# Mutating a nanobody against a BolA family transcriptional regulator

The target is a BolA family transcriptional regulator, and the binder is a 119-residue nanobody.

Target sequence: MNADTIRELIQSGLPGADVRVLGDDGAHFEAVVIAPQFTGRSLVQRHQQVYACLGERMRAEIHALQLRTLSPEEVHKPS

Starting nanobody: QVQLVESGGGLVQAGGSLRLSCAASGYPFSSLTMGWYRQAPGKERELVAGILSFSGTTYYADSVKGRFTISRDNAKNTVYLQMNSLKPEDTAVYYCAALAFSLNLRNYWGQGTQVTVSS

A model of the two together, with the target as the first chain:
Amino acid sequence: MNADTIRELIQSGLPGADVRVLGDDGAHFEAVVIAPQFTGRSLVQRHQQVYACLGERMRAEIHALQLRTLSPEEVHKPS
Amino acid sequence: QVQLVESGGGLVQAGGSLRLSCAASGYPFSSLTMGWYRQAPGKERELVAGILSFSGTTYYADSVKGRFTISRDNAKNTVYLQMNSLKPEDTAVYYCAALAFSLNLRNYWGQGTQVTVSS
């Protein structure tokens, strides 16, 4: 499993989102997801949406995935 | 690091149009998520419009939807805000904002350009 695969899965599952993923050891990943689908959703709901993009087998692997999720309205908030 | 320079502000009559420009430097422009915010005296700064870096997805405040259009020209490292059907309540200082889209998200702001809409 590599970062580009994770990025593509999330991008495919959240049309119109911007996604960046890093994971140089193939086991611990960090992702930033900016998606219009996140507007009005809780952090838990957003994370569940991201995990749904990754499929069943990846849920065991993705417990090492750190997520930062933003709606477009949150992108430029002051400090 | 990232420098943002706004231009295009001014005085315009209600119903008129203006186009704001924001030139960015100091970071790969195609990786900047760009936006426009505005602040009227005594009010909090509010979102006007934004455009995501990779997807190009645009988003707007309800108060400007259908009247304002955000766009970007990656060849010129510039984001634009086309403001049509201007109203006196659009009067504010307009700020360009940039998010360097990385794992250590960083926001940058321009100095602002004044837009004044007279009735």

The site covers a strand surface on the target, including Asp18, Arg20, Val32 and Ile34, and a C-terminal stretch around Pro72, Val75 and His76. Numbering runs sequentially along each chain, without an antibody scheme. All structures and effects here are computed, and none has been confirmed by experiment.

## S53D/F101L

This candidate is predicted to bind worse than the start, and its pose is uncertain. Binder Ser53 in CDR2 hydrogen-bonds to target Asp18, so an aspartate there could set like charges against each other. In CDR3, Phe101 lies across target Asp18, Val19, Arg20, Val32 and Ile34, a patch leucine may cover less well.

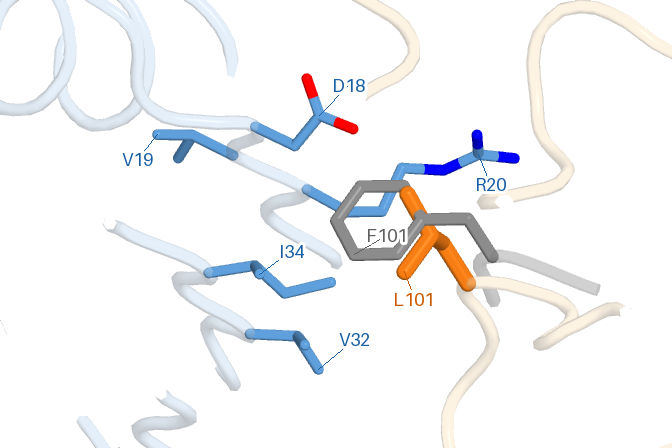
F101L beside target Asp18, Arg20, Val32 and Ile34, with the old side chain gray, the new one orange and target residues blue. In every panel, a dashed line is a polar contact in that particular model; the text follows the consensus of the predictions, so the two can differ.

## S102W/N107S

The pair is predicted to destabilize the complex, leaving no reliable pose. Binder Ser102 only grazes target Arg20 and Val32, and tryptophan may not fit there. Binder Asn107 hydrogen-bonds to target His76 and the Val75 backbone, which a shorter serine might fail to reach.

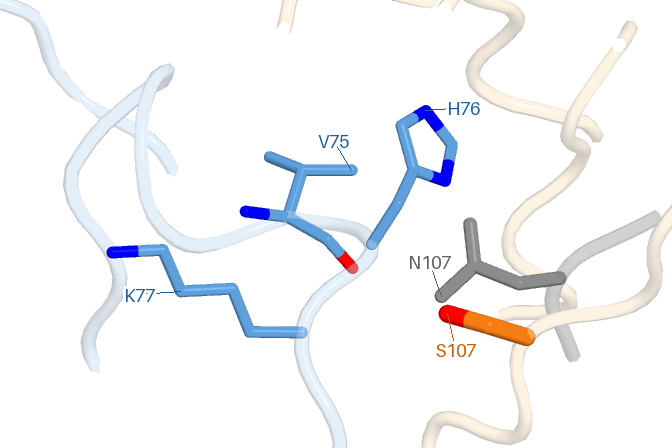
N107S near target Val75, His76 and Lys77.

## F54W/S55K/N107A

Predicted binding is far worse, with no dependable placement. Binder Phe54 rests on target Asp18, while Ser55 hydrogen-bonds to that aspartate and the target's Gly16 backbone. Lysine complements the charge but may be too long for this close fit. Alanine also removes the amide of binder Asn107.

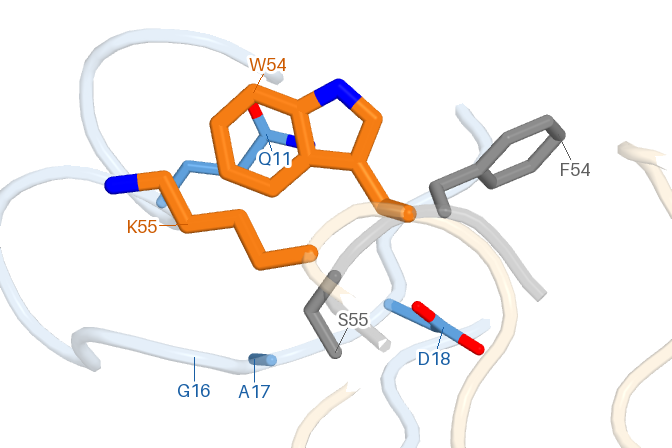
F54W and S55K around target Gly16, Ala17 and Asp18.

## L52M/S55L

These mutations are predicted to destabilize the complex greatly, and the pose is again unresolved. Methionine is a more flexible substitute for binder Leu52, which sits against target Asp18 and Ile34. Leucine at 55 removes a hydroxyl and puts a hydrophobic group beside the target's carboxylate, a plausible cost.

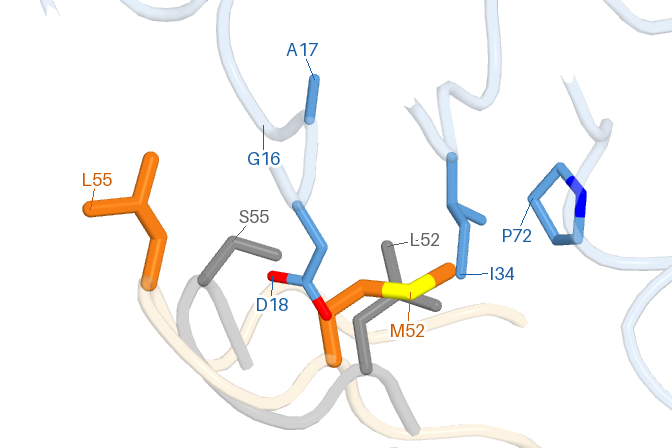
L52M and S55L with target Gly16, Asp18 and Ile34.

## F54L/L103F

This candidate is predicted to bind better and becomes the best design so far. Binder Leu54 keeps the phenylalanine's packing and backbone hydrogen bond with target Asp18. At binder position 103, leucine touches target Leu22, Glu30 and Ala31; phenylalanine gives up Ala31 but adds Arg20, Val21 and Val32, retaining its backbone bond to Arg68. Binder Ser31 also gains a hydrogen bond to target Arg20. The ring's wider coverage may explain the gain, though it is not tested alone.

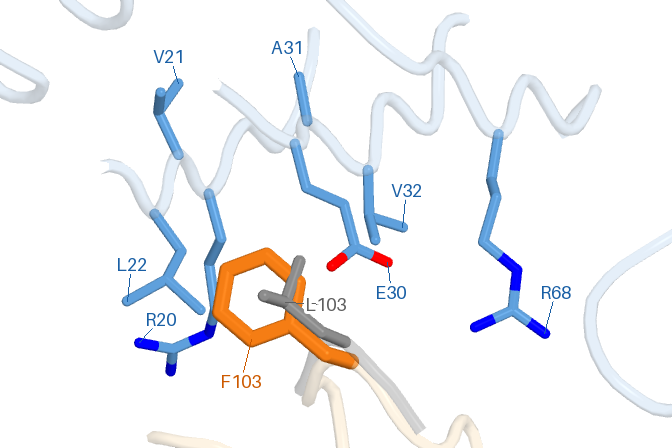
L103F among target Arg20, Val21, Leu22, Glu30 and Val32.

## S53A/L54F/Y59W

Together these are predicted to stabilize the complex, so they carry forward with Phe103. Binder Ala53 loses the serine's side-chain bond to target Asp18 but keeps the backbone one, and position 54 returns to phenylalanine with the same contacts. Binder Trp59, like tyrosine, packs against target Pro72 and hydrogen-bonds to its backbone.

Elsewhere, binder Tyr37 gains a hydrogen bond to target His76 and binder Leu52 reaches target Ala17, while binder Ser31 loses its bond to target Arg20. These shifts do not clearly account for the improvement.

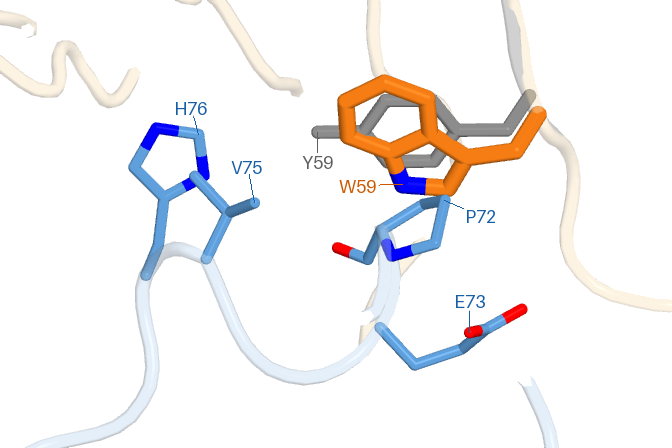
Y59W next to target Pro72, Glu73, Val75 and His76.

## G35A/S102K

Binding is predicted to be worse than for the best design so far. Binder Ala35 presses on target His76, which glycine hardly reaches, and binder Tyr37 loses its bond to that histidine, perhaps through crowding. Binder Lys102 finds no lasting partner. Its neighbor Phe101 loses packing with target Asp18 and a backbone bond to target Arg20.

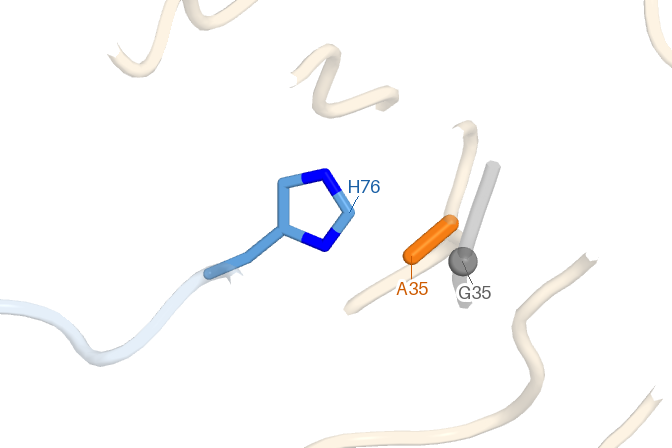
G35A beside target His76.

## T33H/G35T/N107Y

A large destabilization is predicted. Binder His33 reaches target Asp18 and Ile34 but loses the threonine's backbone bond to target His76. Binder Thr35 hydrogen-bonds to His76, and binder Tyr107 extends onto target Val75 and Pro78. Meanwhile, binder Tyr37 switches its bond to the His76 backbone, and binder Trp59 loses its bond to target Pro72. The added bulk may disturb the fit more than the new contacts repay.

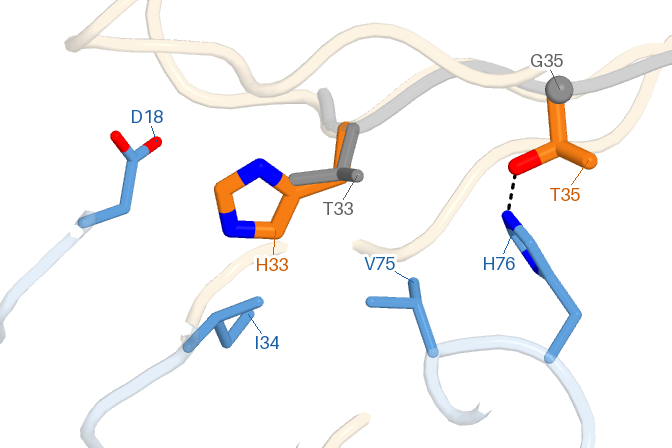
T33H and G35T with target Asp18, Ile34, Val75 and His76.

## L52F/F101W/F103I

This combination is predicted to bind worse. Binder Phe52 trades target Ala17 for Pro36 and Pro72, and Trp101 preserves the phenylalanine's contacts. The clearest loss is at binder 103, where isoleucine merely brushes target Arg20, giving up the ring's broad packing and the backbone bond to target Arg68. That is a likely contributor, although binder Thr33 also loses its packing on target Val75.

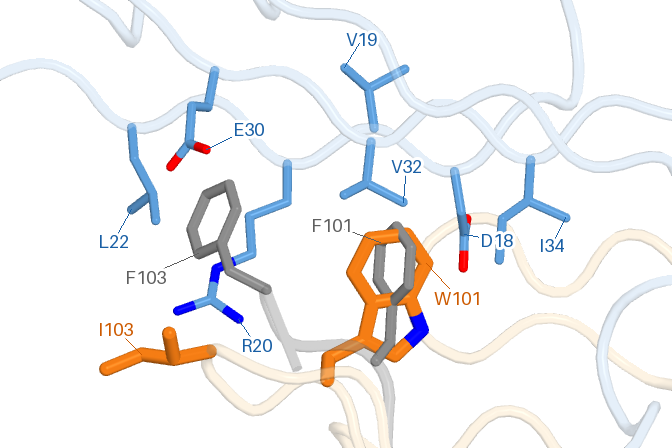
F101W and F103I over target Arg20, Leu22, Glu30, Val32 and Ile34.

## A98Q/S102F/N107L

The complex is predicted to be much less stable, and no trustworthy pose emerges. Binder Ala98 and Ser102 lie just at the edge of target His76 and Val32, respectively, and may lack room to grow. Leucine at 107 cannot offer a side-chain hydrogen bond to the target's Val75 backbone.

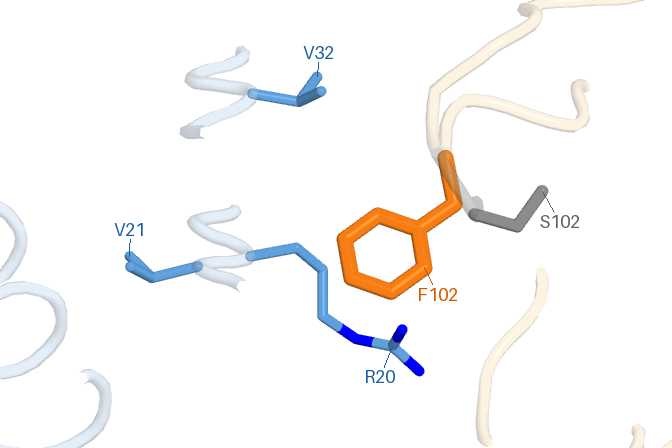
S102F near target Arg20, Val21 and Val32.

## T57P/L105K

Here the prediction is far worse binding, with the nanobody's position uncertain. Binder Thr57 hydrogen-bonds to the target's Gly16 backbone and touches its Pro36; proline removes the hydroxyl and constrains the chain. Binder Leu105 rests on target Val32, and lysine would bring a charge to that hydrophobic contact, near target Arg68.

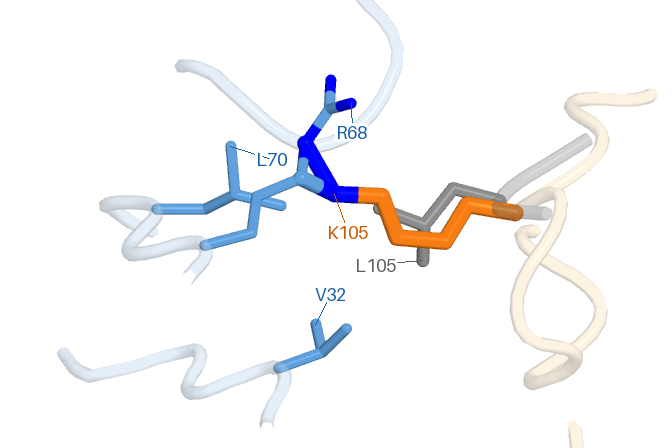
L105K with target Val32, Arg68 and Leu70.

## S31D/T33V

This CDR1 pair is predicted to stabilize the complex and joins the best design so far. Binder Ser31 has no persistent contact, whereas Asp31 forms a salt bridge with target Arg20, which binder Phe54 now touches too. Binder Val33 keeps the threonine's packing on target Val75 and its backbone bond to His76. The charge pairing is an attractive explanation, but a more hydrophobic neighbor for Val75 could also help.

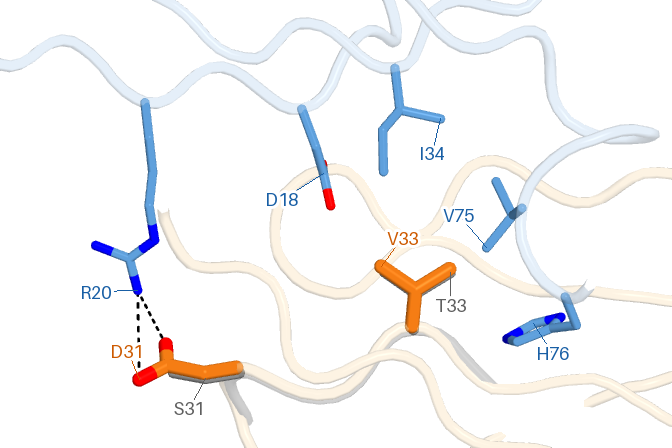
T33V and S31D with target Arg20, Val75 and His76.

## L52Y/A98T/F101L

These are predicted to bind far worse, without a well-defined pose. Tyrosine adds bulk and a hydroxyl where binder Leu52 fits against target Ala17, Asp18 and Ile34. Binder Thr98 adds a branch near target His76, and Leu101 removes the ring from the target's strands. Any of these could contribute.

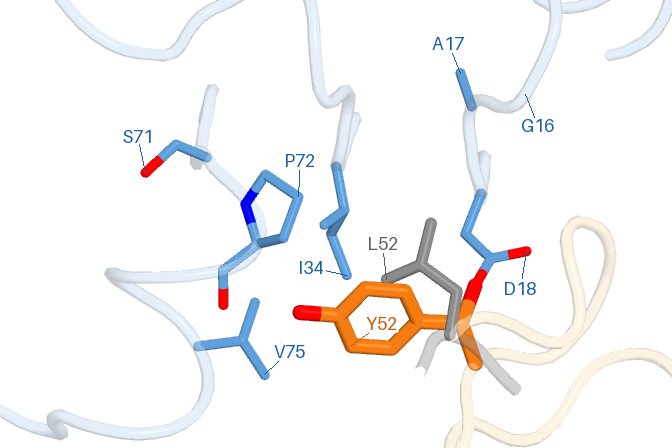
L52Y near target Ala17, Asp18, Ile34 and Pro72.

## L99V/F101M

Predicted stability is essentially unchanged, and neither mutation is kept. Binder Val99 still touches target Val75 and packs against His76 in place of leucine's backbone bond. Binder Met101 covers most of the phenylalanine's patch, losing packing on target Arg20 but keeping the backbone bond to it. With binder Leu105 also reaching target Leu70, gains and losses may cancel.

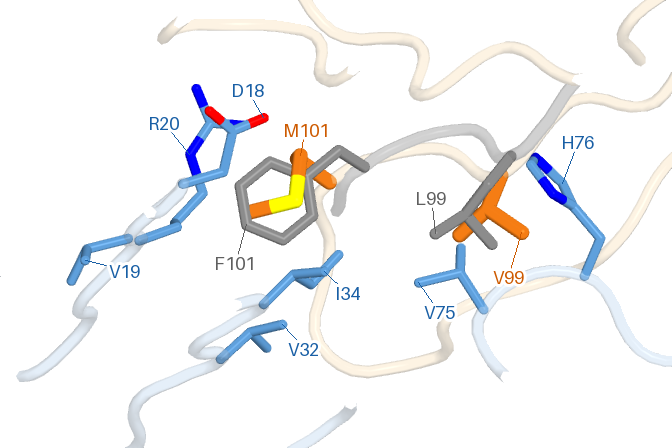
F101M and L99V with target Arg20, Val32, Ile34, Val75 and His76.

## F101Y/S102Y/N107Q

The trio is predicted to destabilize the complex severely. Binder Tyr101 gains a hydrogen bond to target Asp18 but loses Val19 and the backbone bond to Arg20. Binder Tyr102 now lies on target Arg20, while Phe103 loses that residue along with target Val21 and Leu22, suggesting that the new rings displace it. Binder Gln107 bonds to the target's backbone at Lys77 instead of Val75.

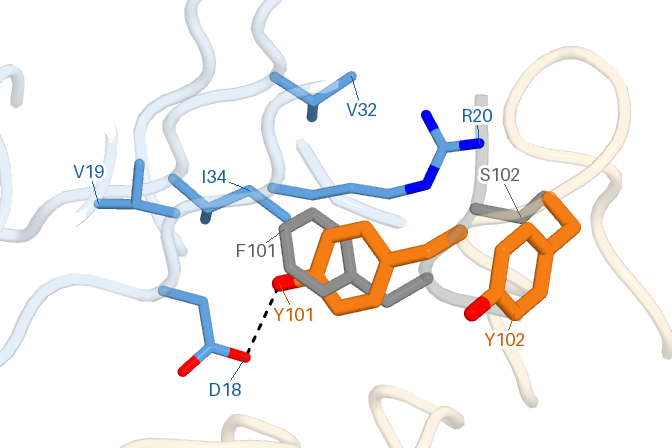
F101Y and S102Y facing target Asp18, Val19, Arg20 and Val32.

## F54N/S55N/N107I

Worse binding is predicted. Binder Asn54 stays on target Asp18 but lacks the ring's contact with Arg20. Binder Asn55 bonds to the target's Ala17 backbone, replacing serine's bonds to Gly16 and Asp18. Binder Ile107 touches target His76 and Lys77 without bonding to Val75, and binder Leu99 loses its backbone bond to His76. The weakened hydrogen-bond network probably contributes.

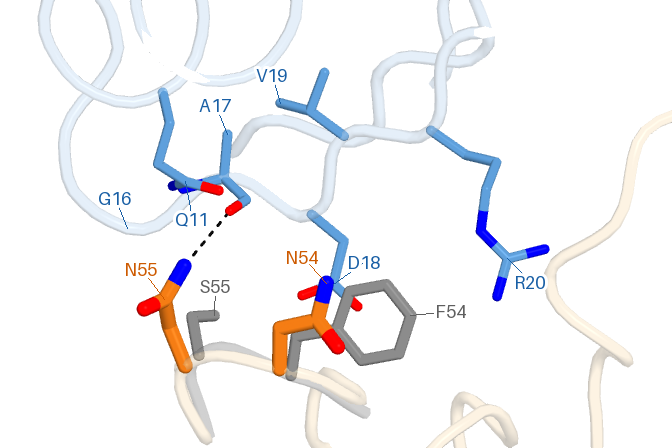
S55N and F54N around target Gly16, Ala17, Asp18 and Arg20.

## The resulting design

The best design overall carries S31D/T33V/S53A/Y59W/L103F. It is predicted to bind far better than the start, with a confidently modelled interface.

Final sequence: QVQLVESGGGLVQAGGSLRLSCAASGYPFSDLVMGWYRQAPGKERELVAGILAFSGTTWYADSVKGRFTISRDNAKNTVYLQMNSLKPEDTAVYYCAALAFSFNLRNYWGQGTQVTVSS

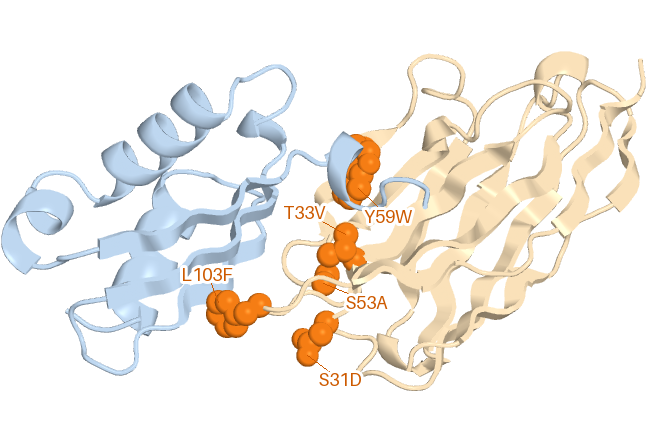
The final complex, with the target pale blue, the binder pale orange and side chains that differ from the start as orange spheres.

## What this target wants from a binder

On the target's strands, the predictions favor broad hydrophobic coverage: binder Phe101 over Val32 and Ile34, Phe103 toward Val21 and Leu22, and Leu105 on Val32. Methionine at 101 appears tolerable alongside Val99. They also favor an acidic binder residue at 31, opposite target Arg20.

Around target Gly16 and Asp18, the preferred CDR2 has Leu52, a small uncharged residue at 53, and hydroxyls at 55 and 57. Along the target's C-terminal stretch, the favored arrangement puts binder Trp59 on Pro72, Val33 and a hydrophobic residue at 99 on Val75, and Tyr37 and Asn107 beside His76.

The predictions disfavor enlarging binder Gly35, Ala98 or Ser102, and every candidate that replaces Leu52, Ser55 or Asn107 fares worse. Since mutations always come in groups, these preferences are inferred from combinations. Across them, new contacts tend not to pay off when they come at the expense of existing packing and hydrogen bonds.